# Mutational analysis of a nanobody designed against a hemerythrin domain-containing protein

Target, a hemerythrin domain-containing protein from Bacillota (possibly a single domain of it): MGNLDMLKKQHEEVLALIKTIRGMVAEHPEEKSKEIAFHINALSGKLKMHLMSEDQFLYPSLMQSRSQTIRNTAQTFNREMGNLAQLFHSFAQQYNTPSKIIQNKHQFIAESQKIFRLIEERTKNEDTKLYPLITAK

Starting nanobody (VHH): QVQLQESGGGLVQPGGSLRLSCAASGDTSNLIEMGWYRQSPGKQRELVATIDVLGRADHVYSVKGRFTISRENAKNAWYLQMNSLKPEDTGVYYCHAFGLLNRQSWGQGTQVTVSS

Structure prediction before any mutation:
């Protein structure tokens, strides 16, 4: 309800940050490395808060559902989110300063493209496949 | 350090089928995408199909509808089911694992030959 609206707004904020970073990486990643690092750190904070909100309110409620289908879906999403959080943490630590980005530009471009796609794919799956299960109960 | 081992290649008639397998061992904790590439004679290695850790598969146009990439739930193996094989599918097929922290791994390759 109010919590679900908050979670969806957090998705919009996360996706907006990703779009901003992708734009800078596509143009001039070396020239914009300071701004890229700043936005990676901002994304890290927003994603962490979003995951904590889901861990606190969403998944405990869904995993207590009397529907086996809903419980199984929630368990799958929760496990994937935990894995994704860990992967993003590793990515952010590796590229959280301008010098790390510049020194590893090729790796950064390749890794950022893939980790951002995973985050986008996950938020879409939550919006379309997971969050509607709350309102169906 | 992820080690990859392919299997399942061989000689097959046009229209036939093969199933390639890739077994991964070692530290798989940073893998985010897995795939199959191929190298035809006289050409560069090219992408065939990928599957990510969320289960999303993508196939290049030339193999759509004929090849299917899949993975085991255990995250240590992925497969390429190849149906309706054509002579142009001939080549060395490599499994590939993409990981964060500059951790990419390639298998040694398995030969697929489609010939009458």

The site lay on target helices bearing both nonpolar residues (Leu87, Phe91, Leu118) and charged ones (Glu80, Glu111, Lys114, Arg117, Glu121). The nanobody's CDR1 loop sat against target Leu87 and Lys114, CDR2 against Leu118 and Glu121, and CDR3 around Glu111.

All structures, and every effect of a mutation on binding, were computed rather than measured. Mutations refer to the nanobody, which is numbered sequentially rather than by an antibody scheme. Each variant was built from and compared with the current lead, initially the starting design.

## 1. Asp52Asn/Leu54Arg/Asn102Arg

Asp52Asn/Leu54Arg in CDR2, together with Asn102Arg in CDR3, was predicted to impair binding. Asp52 and Leu54 had both rested on target Leu118, while Asn102 had touched target Gln107 and hydrogen-bonded through its backbone to Glu111. The variant could not be placed reliably on the target, and no single mutation could be blamed.

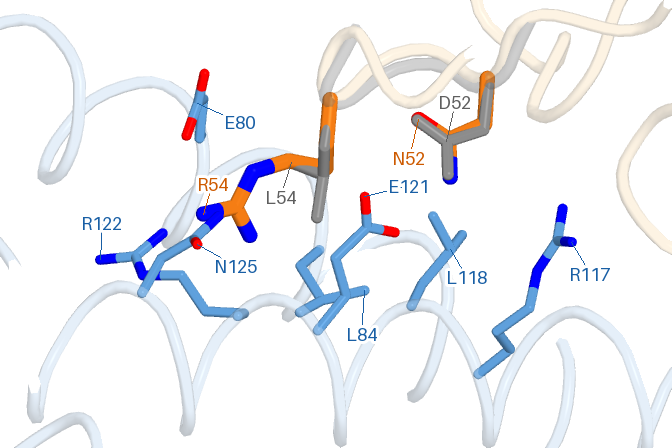
Leu54Arg and Asp52Asn are overlaid on the earlier design's pose near target Leu118, Glu121 and Arg122, with old side chains gray, new ones orange and target residues blue. In every panel, a dashed line is a polar contact in that particular model; the text goes by what most predictions agree on, which may be fewer bonds.

## 2. Asp52Phe

The CDR2 variant Asp52Phe ranked worse. Asp52 had lain against target Leu118, close to the like charge of Glu121. Phenylalanine removed that charge, but its rigid ring may have been too bulky here. No dependable model of the complex emerged to confirm this.

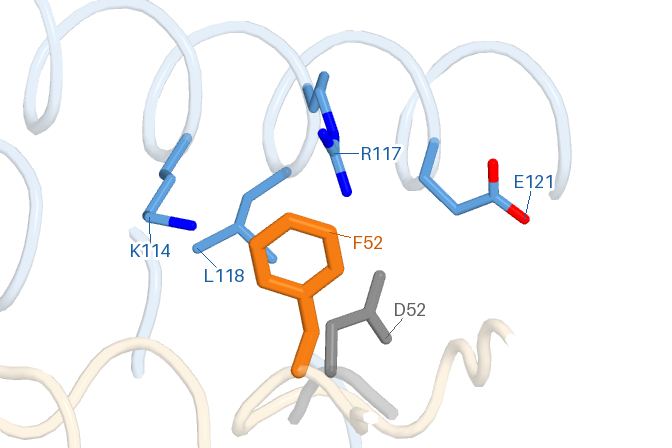
Asp52Phe is shown with target Lys114, Arg117, Leu118 and Glu121.

## 3. Val53Phe

Predicted affinity was lower with Val53Phe in CDR2. The valine had made a nonpolar contact with target Leu118, whereas the variant's binding mode was uncertain. Since both side chains are hydrophobic, size or shape was the likelier problem.

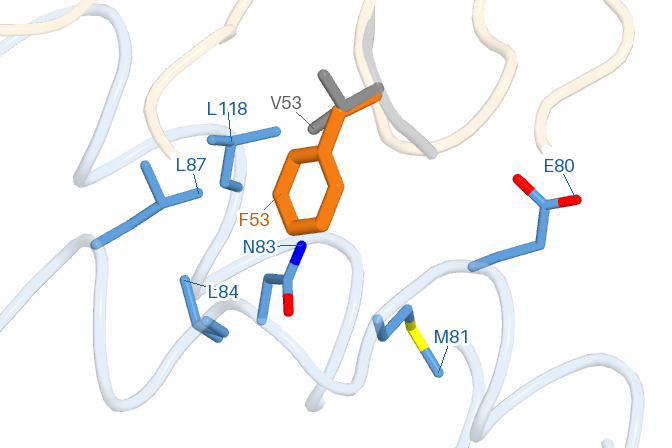
Val53Phe is shown near target Met81, Leu84, Leu87 and Leu118.

## 4. Ile32Ser

Ile32Ser in CDR1 gave a poorer predicted binder. Ile32 had nestled against target Leu87, Lys114 and Leu118. The new contacts could not be established, but a small polar serine would probably cover this largely nonpolar surface less well.

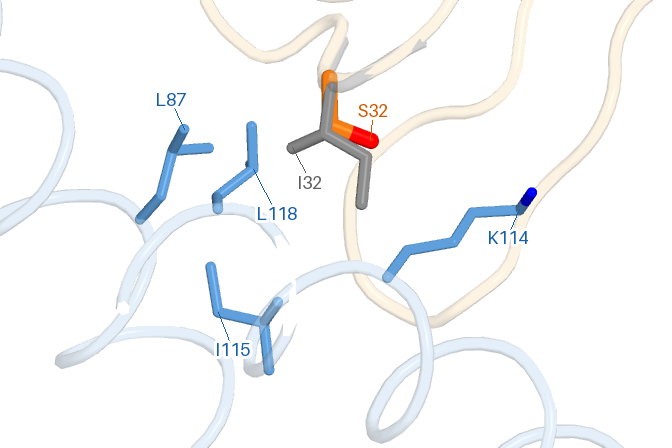
Ile32Ser is superimposed on the earlier design's pose beside target Leu87, Lys114, Ile115 and Leu118.

## 5. Arg56Pro/Phe98Tyr/Leu101Gly

Arg56Pro/Phe98Tyr/Leu101Gly was predicted to improve binding greatly and became the current lead. In CDR2, Arg56 had leaned on target Glu121, whereas Pro56 met target Phe77, Met81 and Asn125. In CDR3, Tyr98 retained the ring's contacts with target Glu111 and Lys114 and added a hydrogen bond to Glu111, which a phenylalanine side chain cannot make. Gly101 gave up packing against target Gln94 but kept the backbone hydrogen bonds to Gln94 and Glu111.

Elsewhere, nanobody Asp52 now lay against target Arg117 and was clear of Glu121, and nanobody Leu54 reached target Leu84. Framework Arg71 gained a salt bridge to target Glu80, while nanobody Asp58 lost its bridge to target Arg117. These shifts suggested that CDR2 had resettled, although the gain could not be assigned to any one mutation.

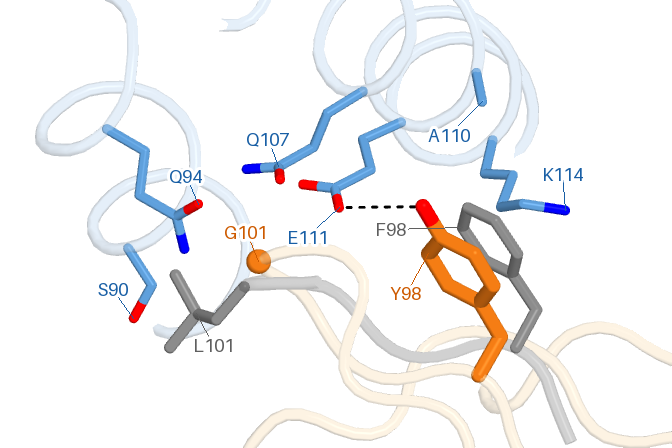
Phe98Tyr and Leu101Gly are shown with target Gln94, Glu111 and Lys114.

## 6. Glu33Ser

Glu33Ser in CDR1 was predicted to destabilize the complex. Glu33 had formed salt bridges with target Lys114 and Arg117, but serine only grazed Lys114. Nanobody Asp52 also lost its packing against target Arg117. The missing charge pairing probably outweighed a new contact between nanobody Ala74 and target Arg79.

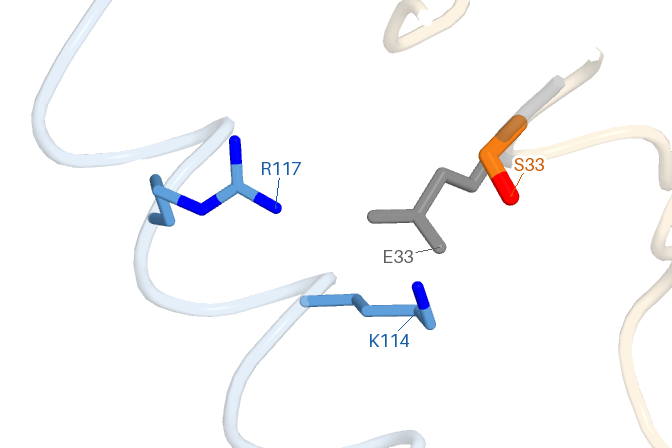
Glu33Ser is shown beside target Lys114 and Arg117.

## 7. Ile32Ala/Asp52Phe/Leu54Ile

Ile32Ala/Asp52Phe/Leu54Ile, spanning CDR1 and CDR2, ranked far worse. In the lead, Ile32 touched target Leu87 and Lys114, Asp52 paired with target Arg117, and Leu54 lay among target Met81, Asn83, Leu84, Leu87 and Leu118. The variant had no trustworthy bound arrangement. Asp52Phe and a smaller residue at position 32 had each been unfavorable alone, so both may have contributed; the effect of Leu54Ile could not be separated.

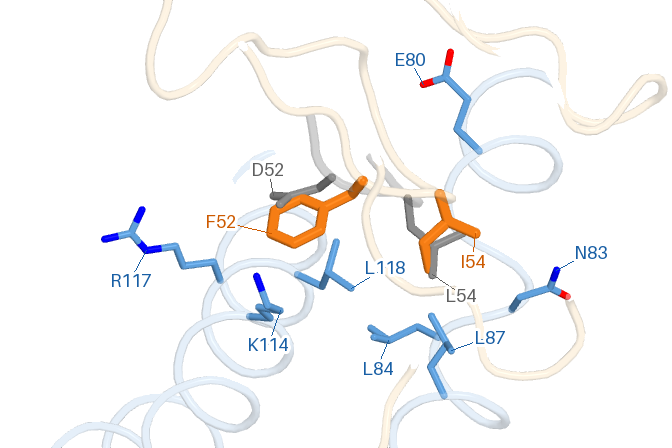
Leu54Ile and Asp52Phe are shown with target Leu84, Leu87, Arg117 and Leu118.

## 8. Gly101Lys

Gly101Lys in CDR3 lowered predicted affinity. Lysine preserved the backbone hydrogen bonds to target Gln94 and Glu111 and added packing against Gln94, so the contacts did not explain the decline.

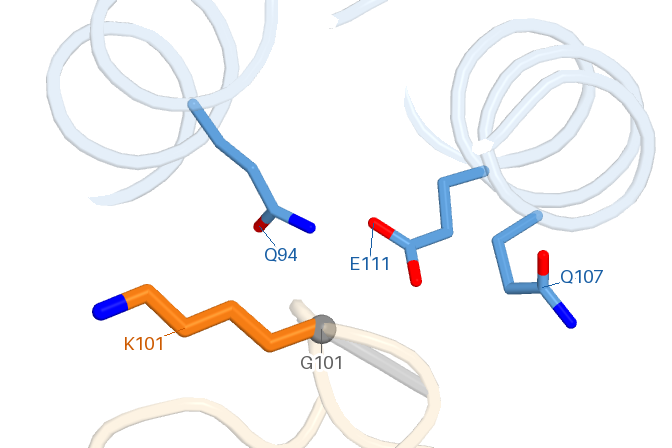
Gly101Lys is shown near target Gln94, Gln107 and Glu111.

## 9. Leu54Trp/Pro56Ser/Gly101Ala

Leu54Trp/Pro56Ser/Gly101Ala was a much poorer predicted binder. In CDR2, Trp54 contacted target Glu80, Met81 and Glu121 but no longer Leu84, Leu87 or Leu118. Ser56 lost the proline's contacts and merely brushed target Glu121. In CDR3, Ala101 kept the backbone hydrogen bond to target Glu111 but not to Gln94.

Salt bridges from nanobody Glu33 and Arg71 to target Arg117 and Glu80, respectively, also disappeared. Tryptophan may have been too large for the leucine patch, but its share of the loss was not isolated.

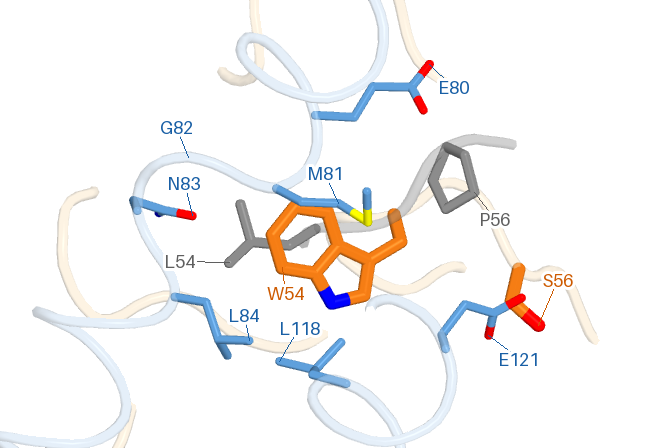
Leu54Trp and Pro56Ser are shown with target Glu80, Met81, Leu118 and Glu121.

## 10. Glu33Arg/Asp52Glu/Leu100Gln

Glu33Arg/Asp52Glu/Leu100Gln, which altered every CDR, was predicted to impair binding severely. Glu33 and Asp52 had paired with basic target residues, and Leu100 had sat among target Leu87, Ser90, Phe91, Glu111 and Ile115. Charge repulsion at position 33 and a polar amide in the mostly hydrophobic surroundings of position 100 were plausible causes, though the modelled complex was too uncertain to show either.

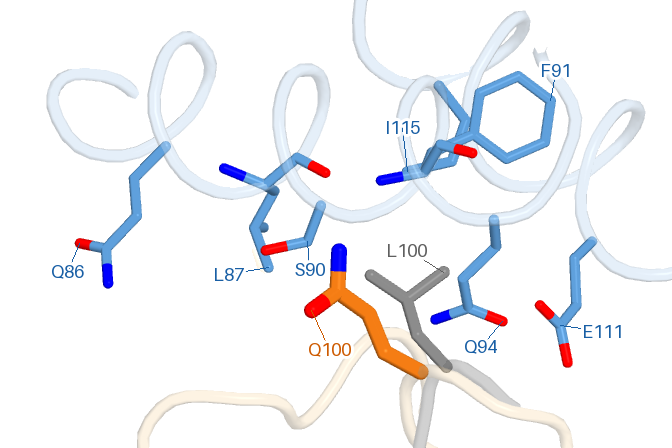
Leu100Gln is overlaid on the earlier design's pose among target Leu87, Phe91, Glu111 and Ile115.

## 11. Glu33Ile

The CDR1 mutation Glu33Ile ranked worse. Isoleucine still lay against target Lys114 but could form no salt bridges, and nanobody Asp52, Tyr98 and Gly101 lost contacts with target Arg117, Lys114 and Gln94, respectively. Together with Glu33Ser, this suggested that position 33 needed negative charge as well as packing.

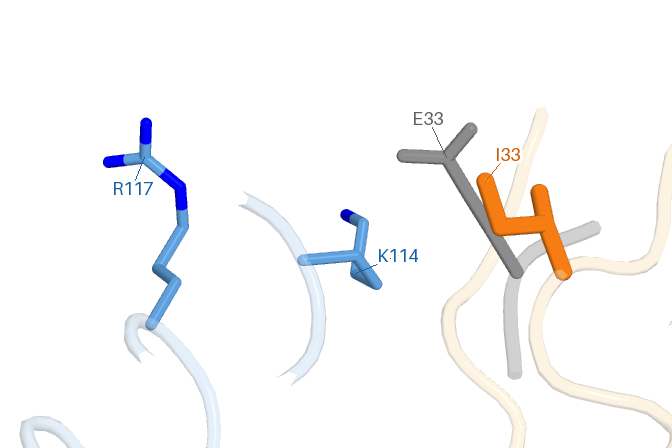
Glu33Ile is shown beside target Lys114 and Arg117.

## 12. Leu100Pro

Predicted affinity was far lower with Leu100Pro in CDR3. Leucine had reached target Leu87, Phe91 and Ile115, and no reliable placement was found for the variant. Proline has a shorter reach and constrains the backbone, so it may have both vacated this patch and distorted the loop.

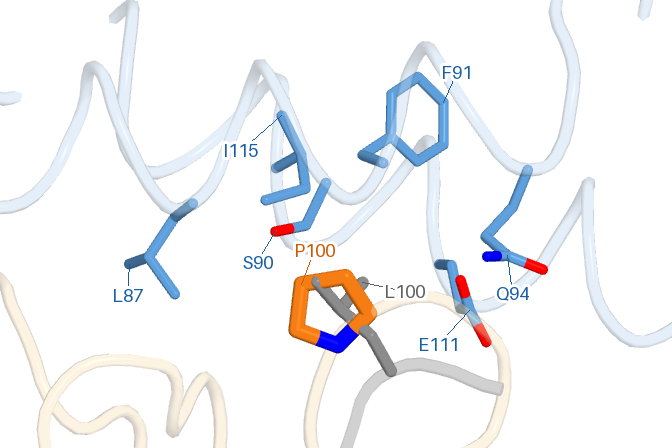
Leu100Pro is shown with target Leu87, Ser90, Phe91 and Ile115.

## 13. Asn30Ile/Leu31Phe/Leu54Gln

Asn30Ile/Leu31Phe/Leu54Gln was predicted to destabilize the complex. CDR1 positions 30 and 31 only skimmed the target before and after mutation. In CDR2, Gln54 retained contact with target Met81, Asn83 and Leu118 but lost Leu84 and Leu87. A polar group on this nonpolar patch was a plausible cause, although it was not tested alone.

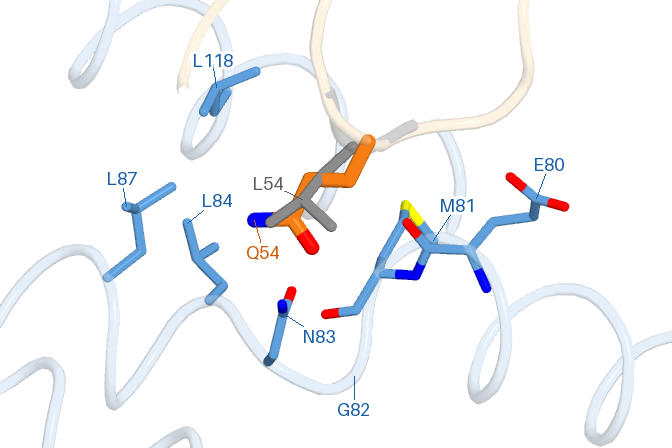
Leu54Gln is shown near target Met81, Asn83, Leu84, Leu87 and Leu118.

## 14. Leu31Met

Leu31Met in CDR1 left predicted binding essentially unchanged and was not carried forward. Both side chains made only glancing contact with target Leu87, consistent with a peripheral position. Nanobody Leu54 lost contact with target Met81 at no evident cost.

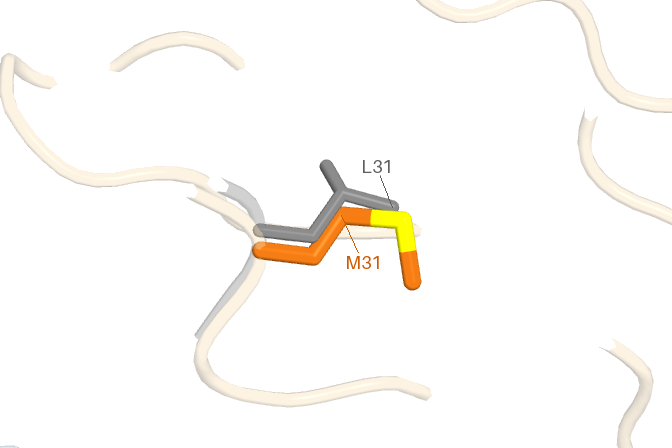
Leu31Met is shown with no target residue close enough to be drawn.

## 15. Gly101Thr

Gly101Thr in CDR3 yielded a poorer predicted binder. Threonine lay against target Gln94, but the backbone hydrogen bonds to Gln94 and Glu111 were gone, and nanobody Leu100 no longer reached target Ser90. As lysine had also ranked worse, the loop may have benefited from glycine's small size or backbone freedom.

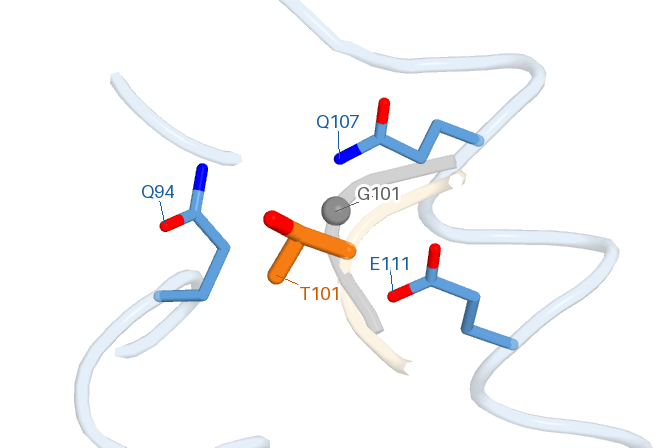
Gly101Thr is shown near target Gln94, Gln107 and Glu111.

## 16. Leu54Ile

Leu54Ile in CDR2 was predicted to stabilize the complex, and this variant became the current lead. Isoleucine stayed on target Met81, Leu84 and Leu118 and exchanged Asn83 and Leu87 for Glu121. Nanobody Asp52 and Leu100 lost packing against target Arg117 and Ser90, respectively, and nanobody Gly101 lost its hydrogen bond to target Gln94.

The contacts alone did not account for the gain, though isoleucine's branching may have suited the patch better. The same mutation had been present in variant 7, showing that a combination can conceal a favorable change.

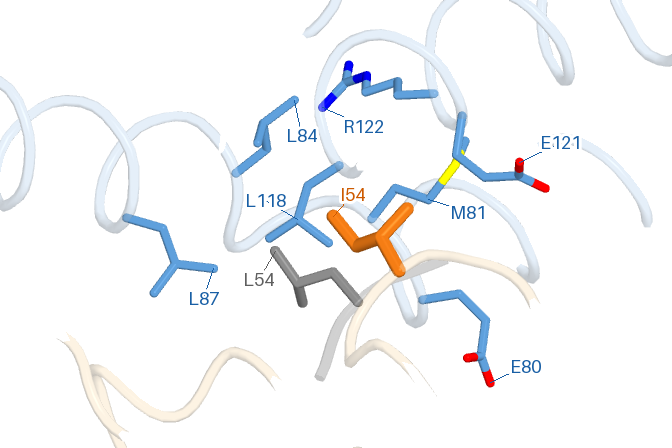
Leu54Ile is shown with target Met81, Leu84, Leu118 and Glu121.

## 17. Asp52Leu

Predicted affinity was higher with Asp52Leu in CDR2, and the mutation was retained. Aspartate had formed a salt bridge with target Arg117 and touched Leu118; leucine lay against both. Nanobody Leu100 regained target Ser90, while nanobody Ile32 lost target Leu118 and nanobody Glu33 lost its bridge to target Arg117.

Nonpolar packing, perhaps along the arginine's aliphatic stem, appeared to be worth more here than the charge pair. Phenylalanine had ranked worse in the starting design, suggesting that shape or the surrounding mutations also mattered.

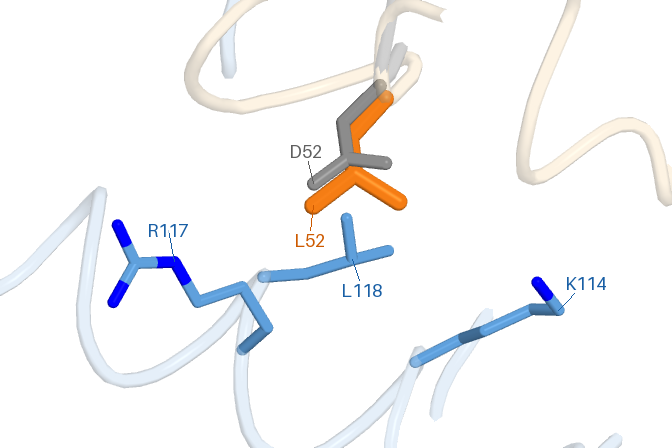
Asp52Leu is shown beside target Lys114, Arg117 and Leu118.

## Final design and the target's preferences

The best design was variant 17, which carried Asp52Leu/Leu54Ile/Arg56Pro/Phe98Tyr/Leu101Gly. It ranked far better than the starting nanobody, and its interface was predicted with confidence.

Final sequence: QVQLQESGGGLVQPGGSLRLSCAASGDTSNLIEMGWYRQSPGKQRELVATILVIGPADHVYSVKGRFTISRENAKNAWYLQMNSLKPEDTGVYYCHAYGLGNRQSWGQGTQVTVSS

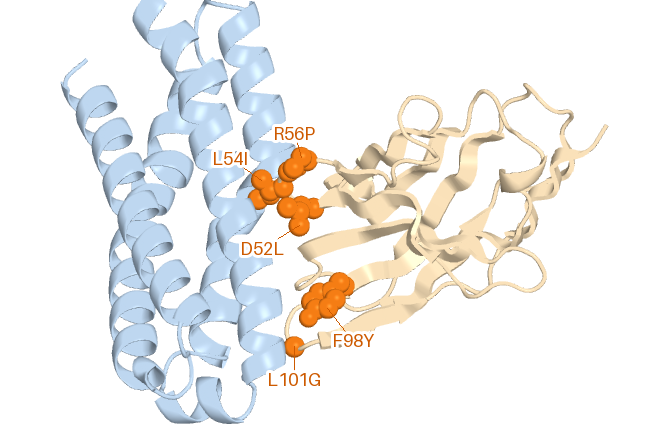
The whole final complex is shown with the target pale blue, the nanobody pale orange and side chains that differ from the start as orange spheres.

The predictions favored medium-sized aliphatic side chains on the target's nonpolar surface. Nanobody Leu52, Val53 and Ile54 gathered around target Leu118, with Ile54 extending to target Met81 and Leu84. Nanobody Ile32 covered target Leu87 and Lys114, and nanobody Leu100 lay against target Leu87, Phe91 and Ile115.

Around this core, they favored an acidic residue at nanobody position 33, facing target Lys114. Target Glu111 accepted hydrogen bonds from nanobody Tyr98 and the backbone of Gly101 and Asn102, with glycine preferred to lysine or threonine at position 101. Framework Arg71 and Asn73 engaged target Glu80, nanobody Asn30 hydrogen-bonded to target Ser90, and nanobody Pro56 now rested on target Arg117 and Glu121. The individual contributions of Pro56 and Tyr98 were never isolated.

The predictions disfavored phenylalanine at nanobody position 52 or 53, serine at 32, loss of the negative charge at 33 and proline at 100. Bulky or polar residues at 54 and glutamine at 100 also appeared best avoided, although they were tested only alongside other mutations.